# Reading a minibinder's interface with antitoxin HicB

The target is antitoxin HicB from Pseudoclavibacter: MSVVHVVAKRWRGGWEFRLGPEDVTQGATLGDVARQVFDYLETREPGLDHSATSLSVTFDLGTVTEAVDTAKKAIERAEHAHLVADTRLRAAVAAMHRERYASRDIALLLEIDRDRVDELLRSTDSR

The starting design is a 65-residue minibinder: PEILSAELTAEPVRRDGRPRFAVRIKFRYRDRAGRERVITVFQIAPDGQGIADVFARAVAYVRSL

Predicted starting complex, target first:
């Protein structure tokens, strides 16, 4: 398994995909990174099988780096809090169900929709 | 940034079962600090018009540095 490191940087005409100190390829959108990098690899090493090659993409966001990092961390904290709340909610609903509380009463006491109570009582399915 | 020279090569290749060109453009340029630098831009182009388009885009990119 090989790993190719790419630094992606925004410029006025799209995205620079840097593969070495003097080597770049480009794409119109960030989503082009895989295609452009593998085109580069096929050009540089046409006899090799690149199907086992993975990309490690780092973003050079310049002046917006701190804002992006801050927003990502806030999203991660919110997602974690939701996972914890969901875990505790499932445990509470299960415990109330074992004590023979009706689904409508569980929903009222926990301040959630009855549909949500019914979903949580289905075992393990969070989807 | 001031472009000092550009060397373009276009090599016939096959991509997705179709004939294409592997384009390499080696620029020598003077950066904003006045230092001479080298950068090579790599792209696949479908035809002669594609090569010209790749070159124009690469020039705009180097001028943006």
């Amino acid at each position: 398994m090989s790993v190719v490191h790419v630094v992606a940087k925004r410029w006025r005409g799209g995205w620079e995909f840097r593969l070495g100190p003097e080597d770049v390829t480009q794409g119109a959108t960030l989503g082009d990174v895989a295609r452009q990098v593998f085109d580069y690899l096929e050009t540089r090493e046409p006899g090799l099988d690149h199907s086992a090659t993975s990309l490690s993409v780092t973003f050079d966001l310049g002046t917006v780096t701190e804002a992006v990092d801050t927003a990502k961390k806030a999203i991660e904290r919110a997602e974690h809090a939701h996972l914890v709340a969901d875990t505790r909610l499932r445990a509470a609903v299960a415990a109330m169900h074992r004590e023979r509380y009706a689904s409508r009463d569980i929903a009222l006491l926990l301040e959630i929709d009855r549909d949500r109570v019914d979903e949580l009582l289905r075992s393990t399915d969070s989807r | 940034p001031e472009i000092l020279s550009a060397e373009l090569t276009a090599e016939p290749v096959r991509r997705d079962g179709r004939p294409r060109f592997a384009v390499r453009i080696k620029f020598r340029y003077r950066d904003r600090a006045g230092r001479e630098r080298v950068i090579t831009v790599f792209q696949i182009a479908p035809d002669g018009q594609g090569i010209a388009d790749v070159f124009a885009r690469a020039v705009a990119y180097v001028r943006s540095l």

The binder's third strand pairs with the HicB backbone from Glu22 to Thr25. On one side, the binder's helix faces target Trp11, Glu16, Val24 and Gln26. On the other, its sheet meets a target helix bearing Asp39, Tyr40, Glu42 and Thr43.

Each candidate is compared with the reference, the best design so far. All structures and binding effects are computed estimates that await experimental confirmation.

## The binder's helix and pairing strand

Can I order Y61V without worrying about losing binding?

Result: No, predicted binding drops. Binder Tyr61 rests against target Trp11, Glu16, Val24 and Gln26, and hydrogen-bonds to Glu16. Valine probably cannot span that patch, though the variant yields no reliable pose to check.

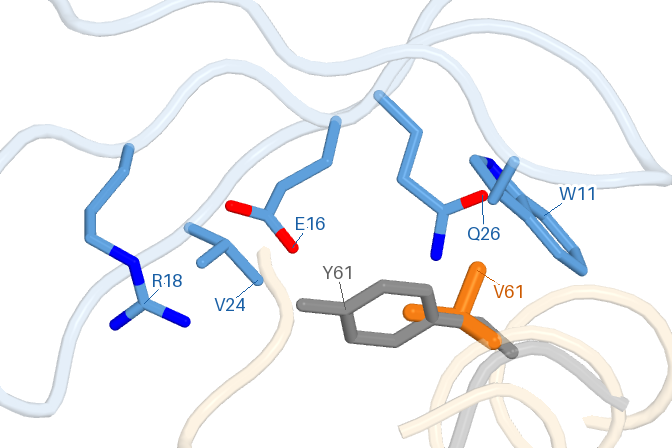
Y61V is laid onto the reference pose, with the old side chain gray, the new one orange, and target Trp11, Glu16, Val24 and Gln26 among the blue residues. Dashes in these pictures mark polar contacts in a single prediction; the text counts only contacts that most of the models share.

Where does R57L land relative to the reference?

Result: Above it in predicted binding, so it becomes the reference. On the binder's helix, Arg57 only grazes the target, whereas leucine settles against target Trp11 and Gln26. A compact hydrophobic group likely suits the tryptophan ring better.

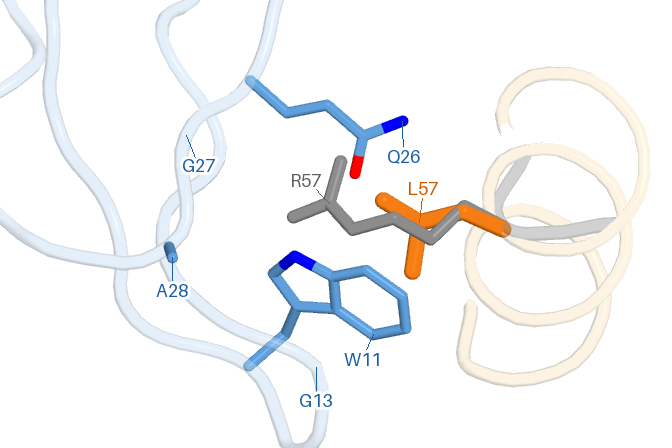
R57L is shown beside target Trp11, Gly13 and Gln26.

Is V41G predicted to be the better binder?

Result: No, it is predicted far worse. Val41, on the binder's third strand, covers target Val24. The glycine variant cannot be placed with confidence; it may both lose that cover and loosen the strand.

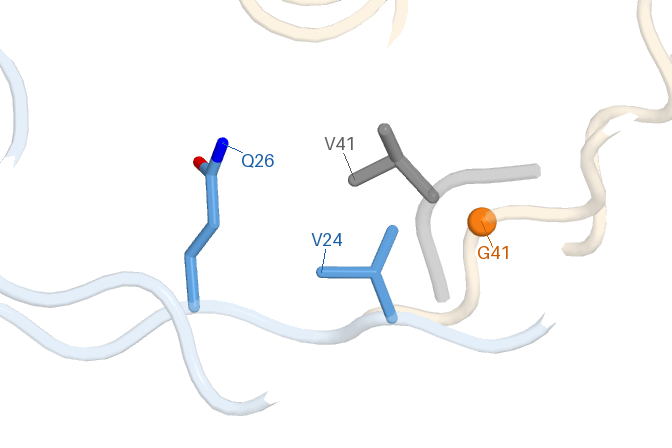
V41G is shown with target Val24 and Gln26.

Does A58S impair binding?

Result: No, it improves modelled binding and is carried forward. Ala58 on the binder's helix hardly reaches target Gln26, while serine's hydroxyl hydrogen-bonds to it. Binder Arg24 also gains packing against target Thr43, and either contact may contribute.

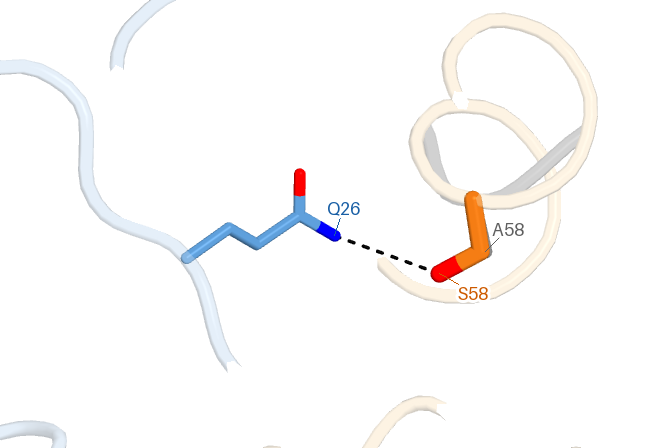
A58S is shown next to target Gln26.

What does F42I mean for target engagement?

Result: Weaker engagement is predicted. Binder Phe42 reaches from the pairing strand to target Asp23, Tyr40, Thr43 and Arg44. Isoleucine keeps the backbone bonds but loses Asp23 and Arg44, suggesting that the broad ring matters more than the contacts gained elsewhere.

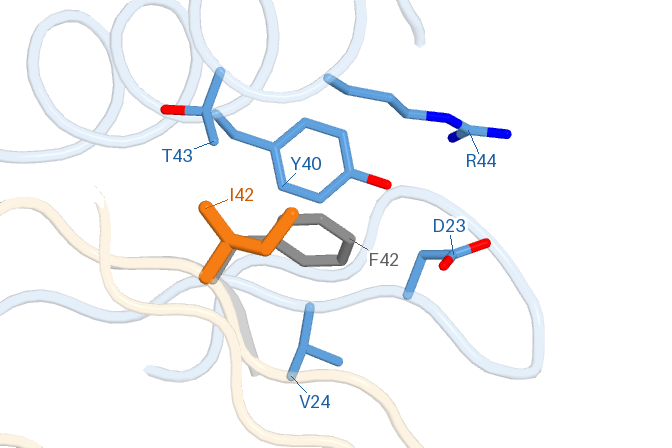
F42I is shown among target Asp23, Tyr40, Thr43 and Arg44.

Plainly, does Y61R help or harm?

Result: It harms predicted binding. Arginine still touches target Trp11 and forms a salt bridge with Glu16, but loses Val24 and sits near the target's positive Lys9. The charge pair apparently cannot replace the ring's fit.

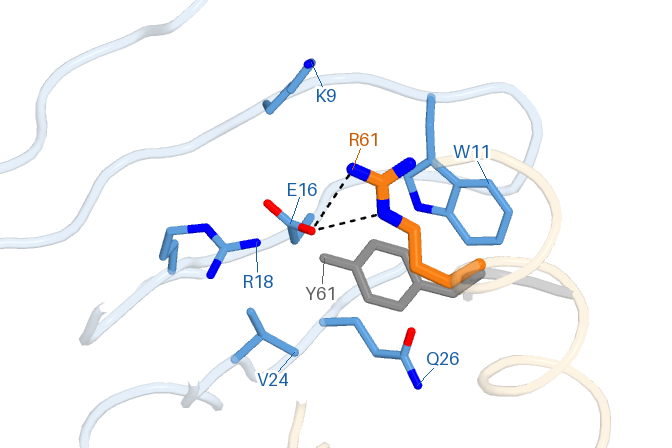
Y61R is shown with target Lys9, Trp11, Glu16 and Val24.

## The flanks of the paired strands

Can I order A22R without risking binding?

Result: No, binding is expected to fall. On the binder's second strand, Ala22 just brushes target Thr43, and arginine leans on it. However, binder Arg15 loses its packing against target Glu42, and binder Gln43 loses a hydrogen bond to target Gln26. The extra bulk may unsettle the interface.

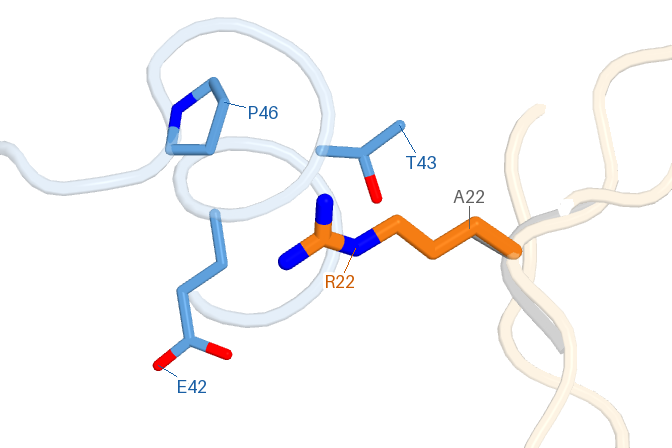
A22R is shown near target Glu42, Thr43 and Pro46.

Where does Y61K land against the reference?

Result: Far below it in predicted binding. Like arginine, lysine contacts target Trp11 and pairs with Glu16 while giving up Val24. A flexible cation again seems a poor substitute for tyrosine, though the contacts don't explain why lysine costs more.

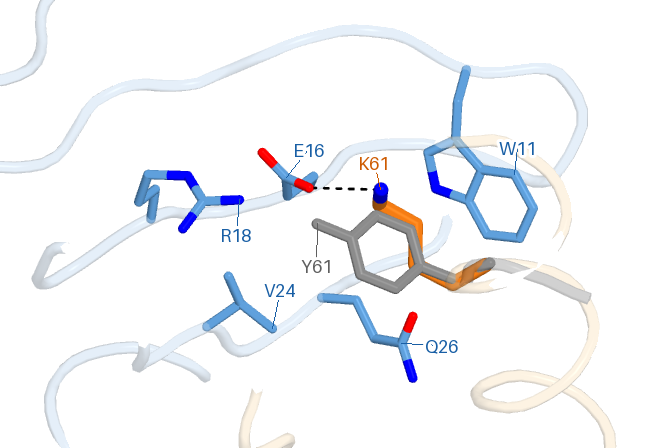
Y61K is shown with target Trp11, Glu16 and Val24.

Is I44F predicted to bind better?

Result: No, it is predicted worse. Both side chains lie against target Asp39 from the binder's third strand. With phenylalanine, binder Arg15 shifts from target Glu42 toward the like-charged Arg35, and binder Arg24 releases target Thr43. The ring may crowd its neighbours.

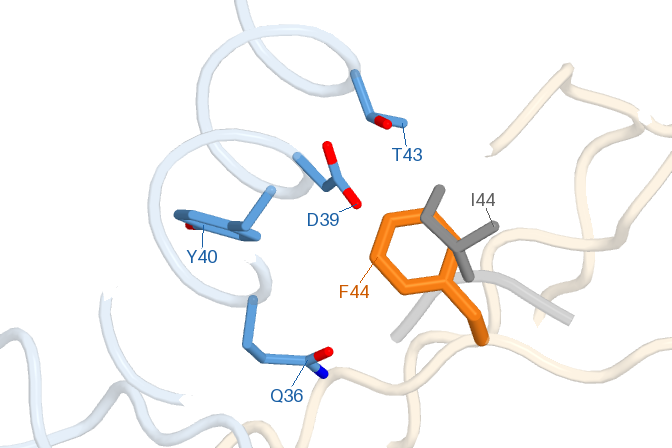
I44F is shown beside target Gln36, Asp39, Tyr40 and Thr43.

Does L57Q impair binding?

Result: Yes, computed binding suffers badly. Glutamine stays against target Trp11 and hydrogen-bonds to the Gly13 backbone, but lacks leucine's contact with target Gln26. Together with the arginine comparison, this suggests a preference for nonpolar packing.

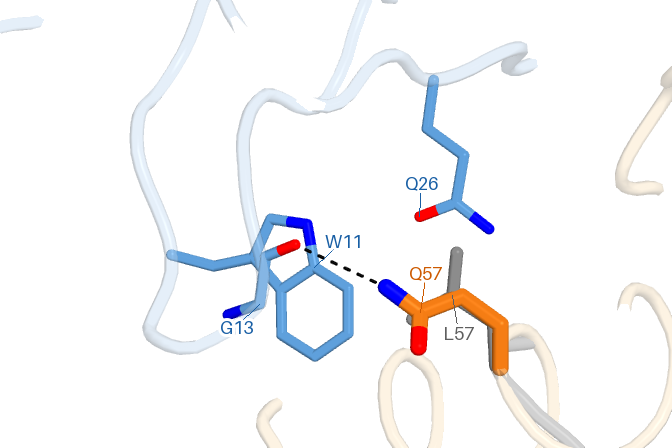
L57Q is shown with target Trp11, Gly13 and Gln26.

What follows from R15N for target engagement?

Result: Much weaker engagement is predicted. Arg15, on the binder's first strand, forms a salt bridge with target Glu42 in this reference. Asparagine instead hydrogen-bonds to target Asp39, and binder Arg24 loses hold of target Thr43. This acidic patch probably rewards reach and positive charge.

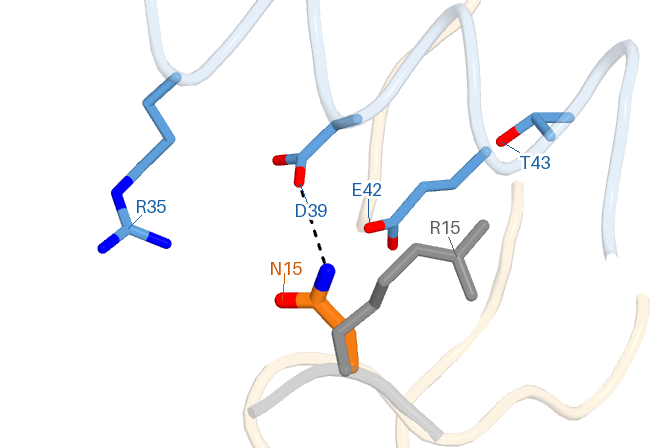
R15N is shown near target Asp39, Glu42 and Thr43.

Does T40L help or harm?

Result: It greatly harms predicted binding. Both residues make the same backbone hydrogen bonds to target Glu22 and Val24, so the contacts leave this unexplained. One possibility is that beta-branched threonine better supports the binder's pairing strand.

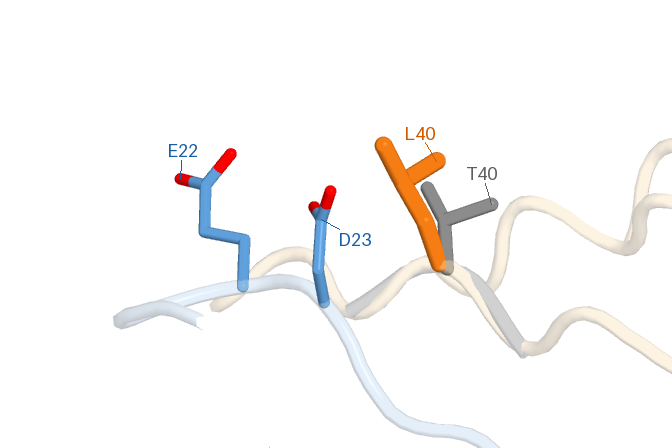
T40L is shown alongside target Glu22 and Asp23.

Can I order D16Y and expect to keep binding?

Result: No, modelled binding declines. Asp16, in a binder loop, has no stable target contact in this reference. Tyrosine meets target Arg35 and Asp39 and hydrogen-bonds to the latter. These gains don't explain the decline, although removing a negative charge near Arg35 might.

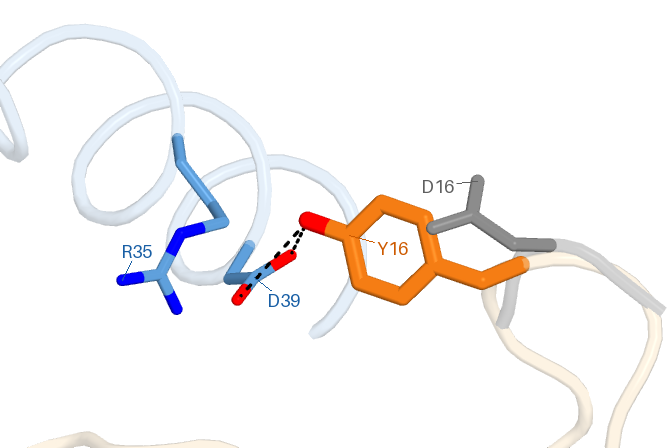
D16Y is shown with target Arg35 and Asp39.

## Around target Val24

Where does F42M land relative to the reference?

Result: Far below it, by prediction. Methionine preserves the strand pairing and touches target Tyr40 and Thr43 but, like isoleucine, misses Asp23 and Arg44. Binder Arg24 also leaves target Thr43. Hydrophobicity alone seems insufficient here.

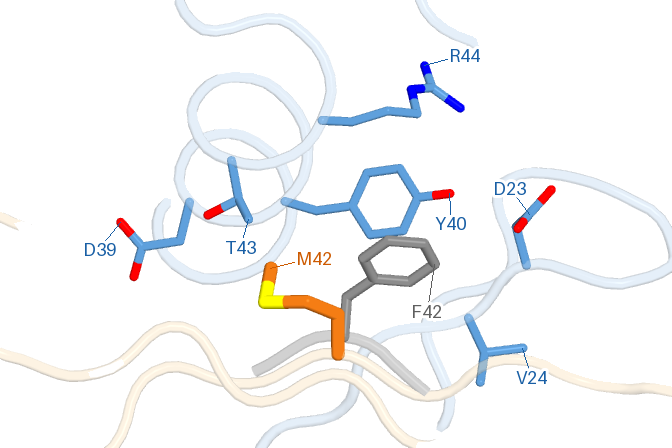
F42M is shown among target Asp23, Tyr40, Thr43 and Arg44.

Is V41W predicted to be the better binder?

Result: Yes, it is predicted better and becomes the reference. Tryptophan keeps valine's contact with target Val24 and extends to Gln26, while binder Tyr61 gains a hydrogen bond to target Arg18. Binder Gln43 and Ser58 lose their hydrogen bonds to Gln26, but broader coverage apparently compensates, consistent with glycine's poor showing.

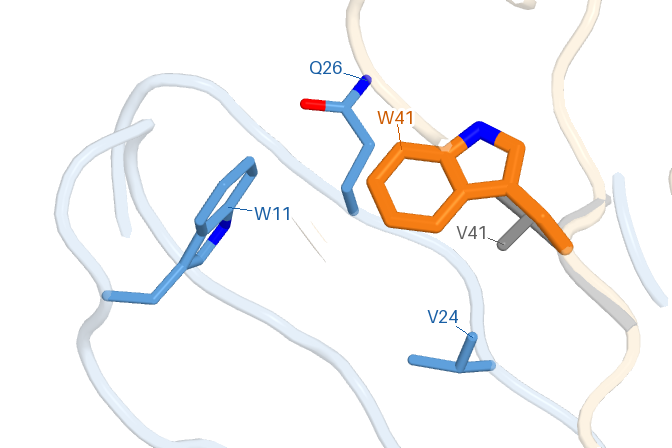
V41W is shown beside target Trp11, Val24 and Gln26.

Does F42M impair binding with binder Trp41 in place?

Result: Yes, predicted binding falls steeply. Binder Phe42 still spans target Asp23, Tyr40, Thr43 and Arg44 in the reference, while the methionine variant has no dependable pose. The adjacent tryptophan does not appear to make that ring dispensable.

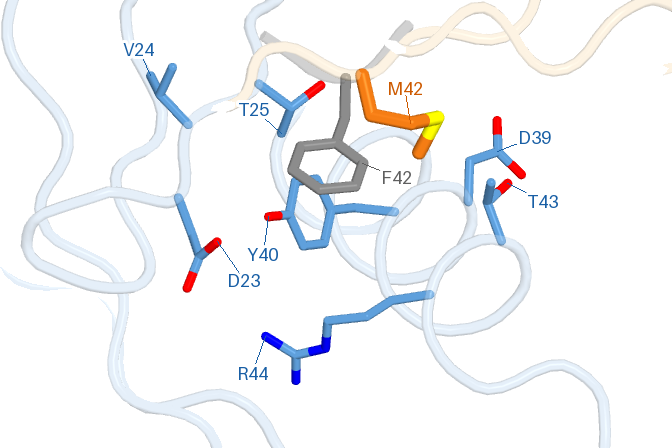
F42M is shown with target Asp23, Val24, Tyr40, Thr43 and Arg44.

What does Y61M do to target engagement?

Result: Much weaker engagement is expected. Binder Tyr61 now lies against target Trp11, Glu16 and Val24 and hydrogen-bonds to Glu16 and Arg18. Methionine has neither ring nor hydroxyl, a plausible cause, although its pose is too uncertain to interpret.

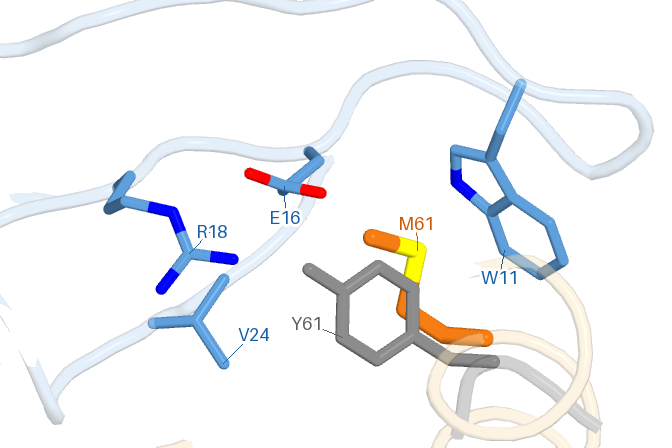
Y61M is shown with target Trp11, Glu16, Arg18 and Val24.

## The whole interface

The best design carries V41W/R57L/A58S and is predicted to bind far better than the start: PEILSAELTAEPVRRDGRPRFAVRIKFRYRDRAGRERVITWFQIAPDGQGIADVFALSVAYVRSL

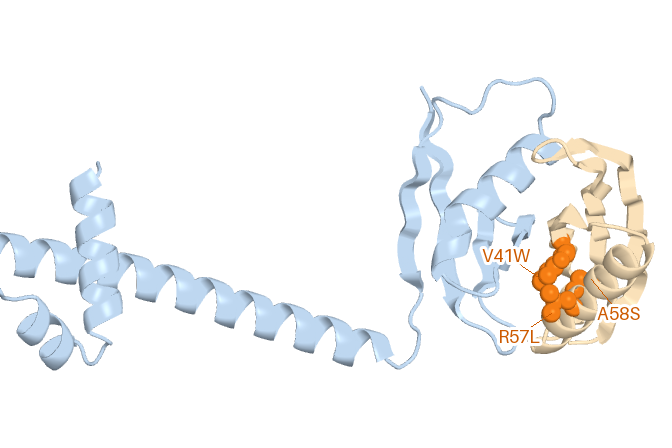
The final complex shows HicB in pale blue and the binder in pale orange, with the V41W/R57L/A58S side chains as orange spheres.

The predictions favor a binder strand paired with target Glu22 to Thr25, carrying threonine at 40, a large aromatic at 41 over target Val24 and Gln26, and phenylalanine at 42 against the target helix. On the binder's helix, they favor nonpolar Leu57 against target Trp11, and Tyr61 for its combined packing and hydrogen bonding. Serine is preferred to alanine at binder position 58, although its hydrogen bond is absent once Trp41 arrives. Binder Arg15 supplies a long, positive side chain for target Asp39 and Glu42.

The predictions disfavor replacing the binder's rings at 42 and 61, putting glycine at 41 or leucine at 40, shortening and neutralizing 15, or placing a long polar side chain at 57. They also discourage extra bulk at binder positions 16, 22 and 44, where the larger residues tried touch HicB yet lower predicted binding.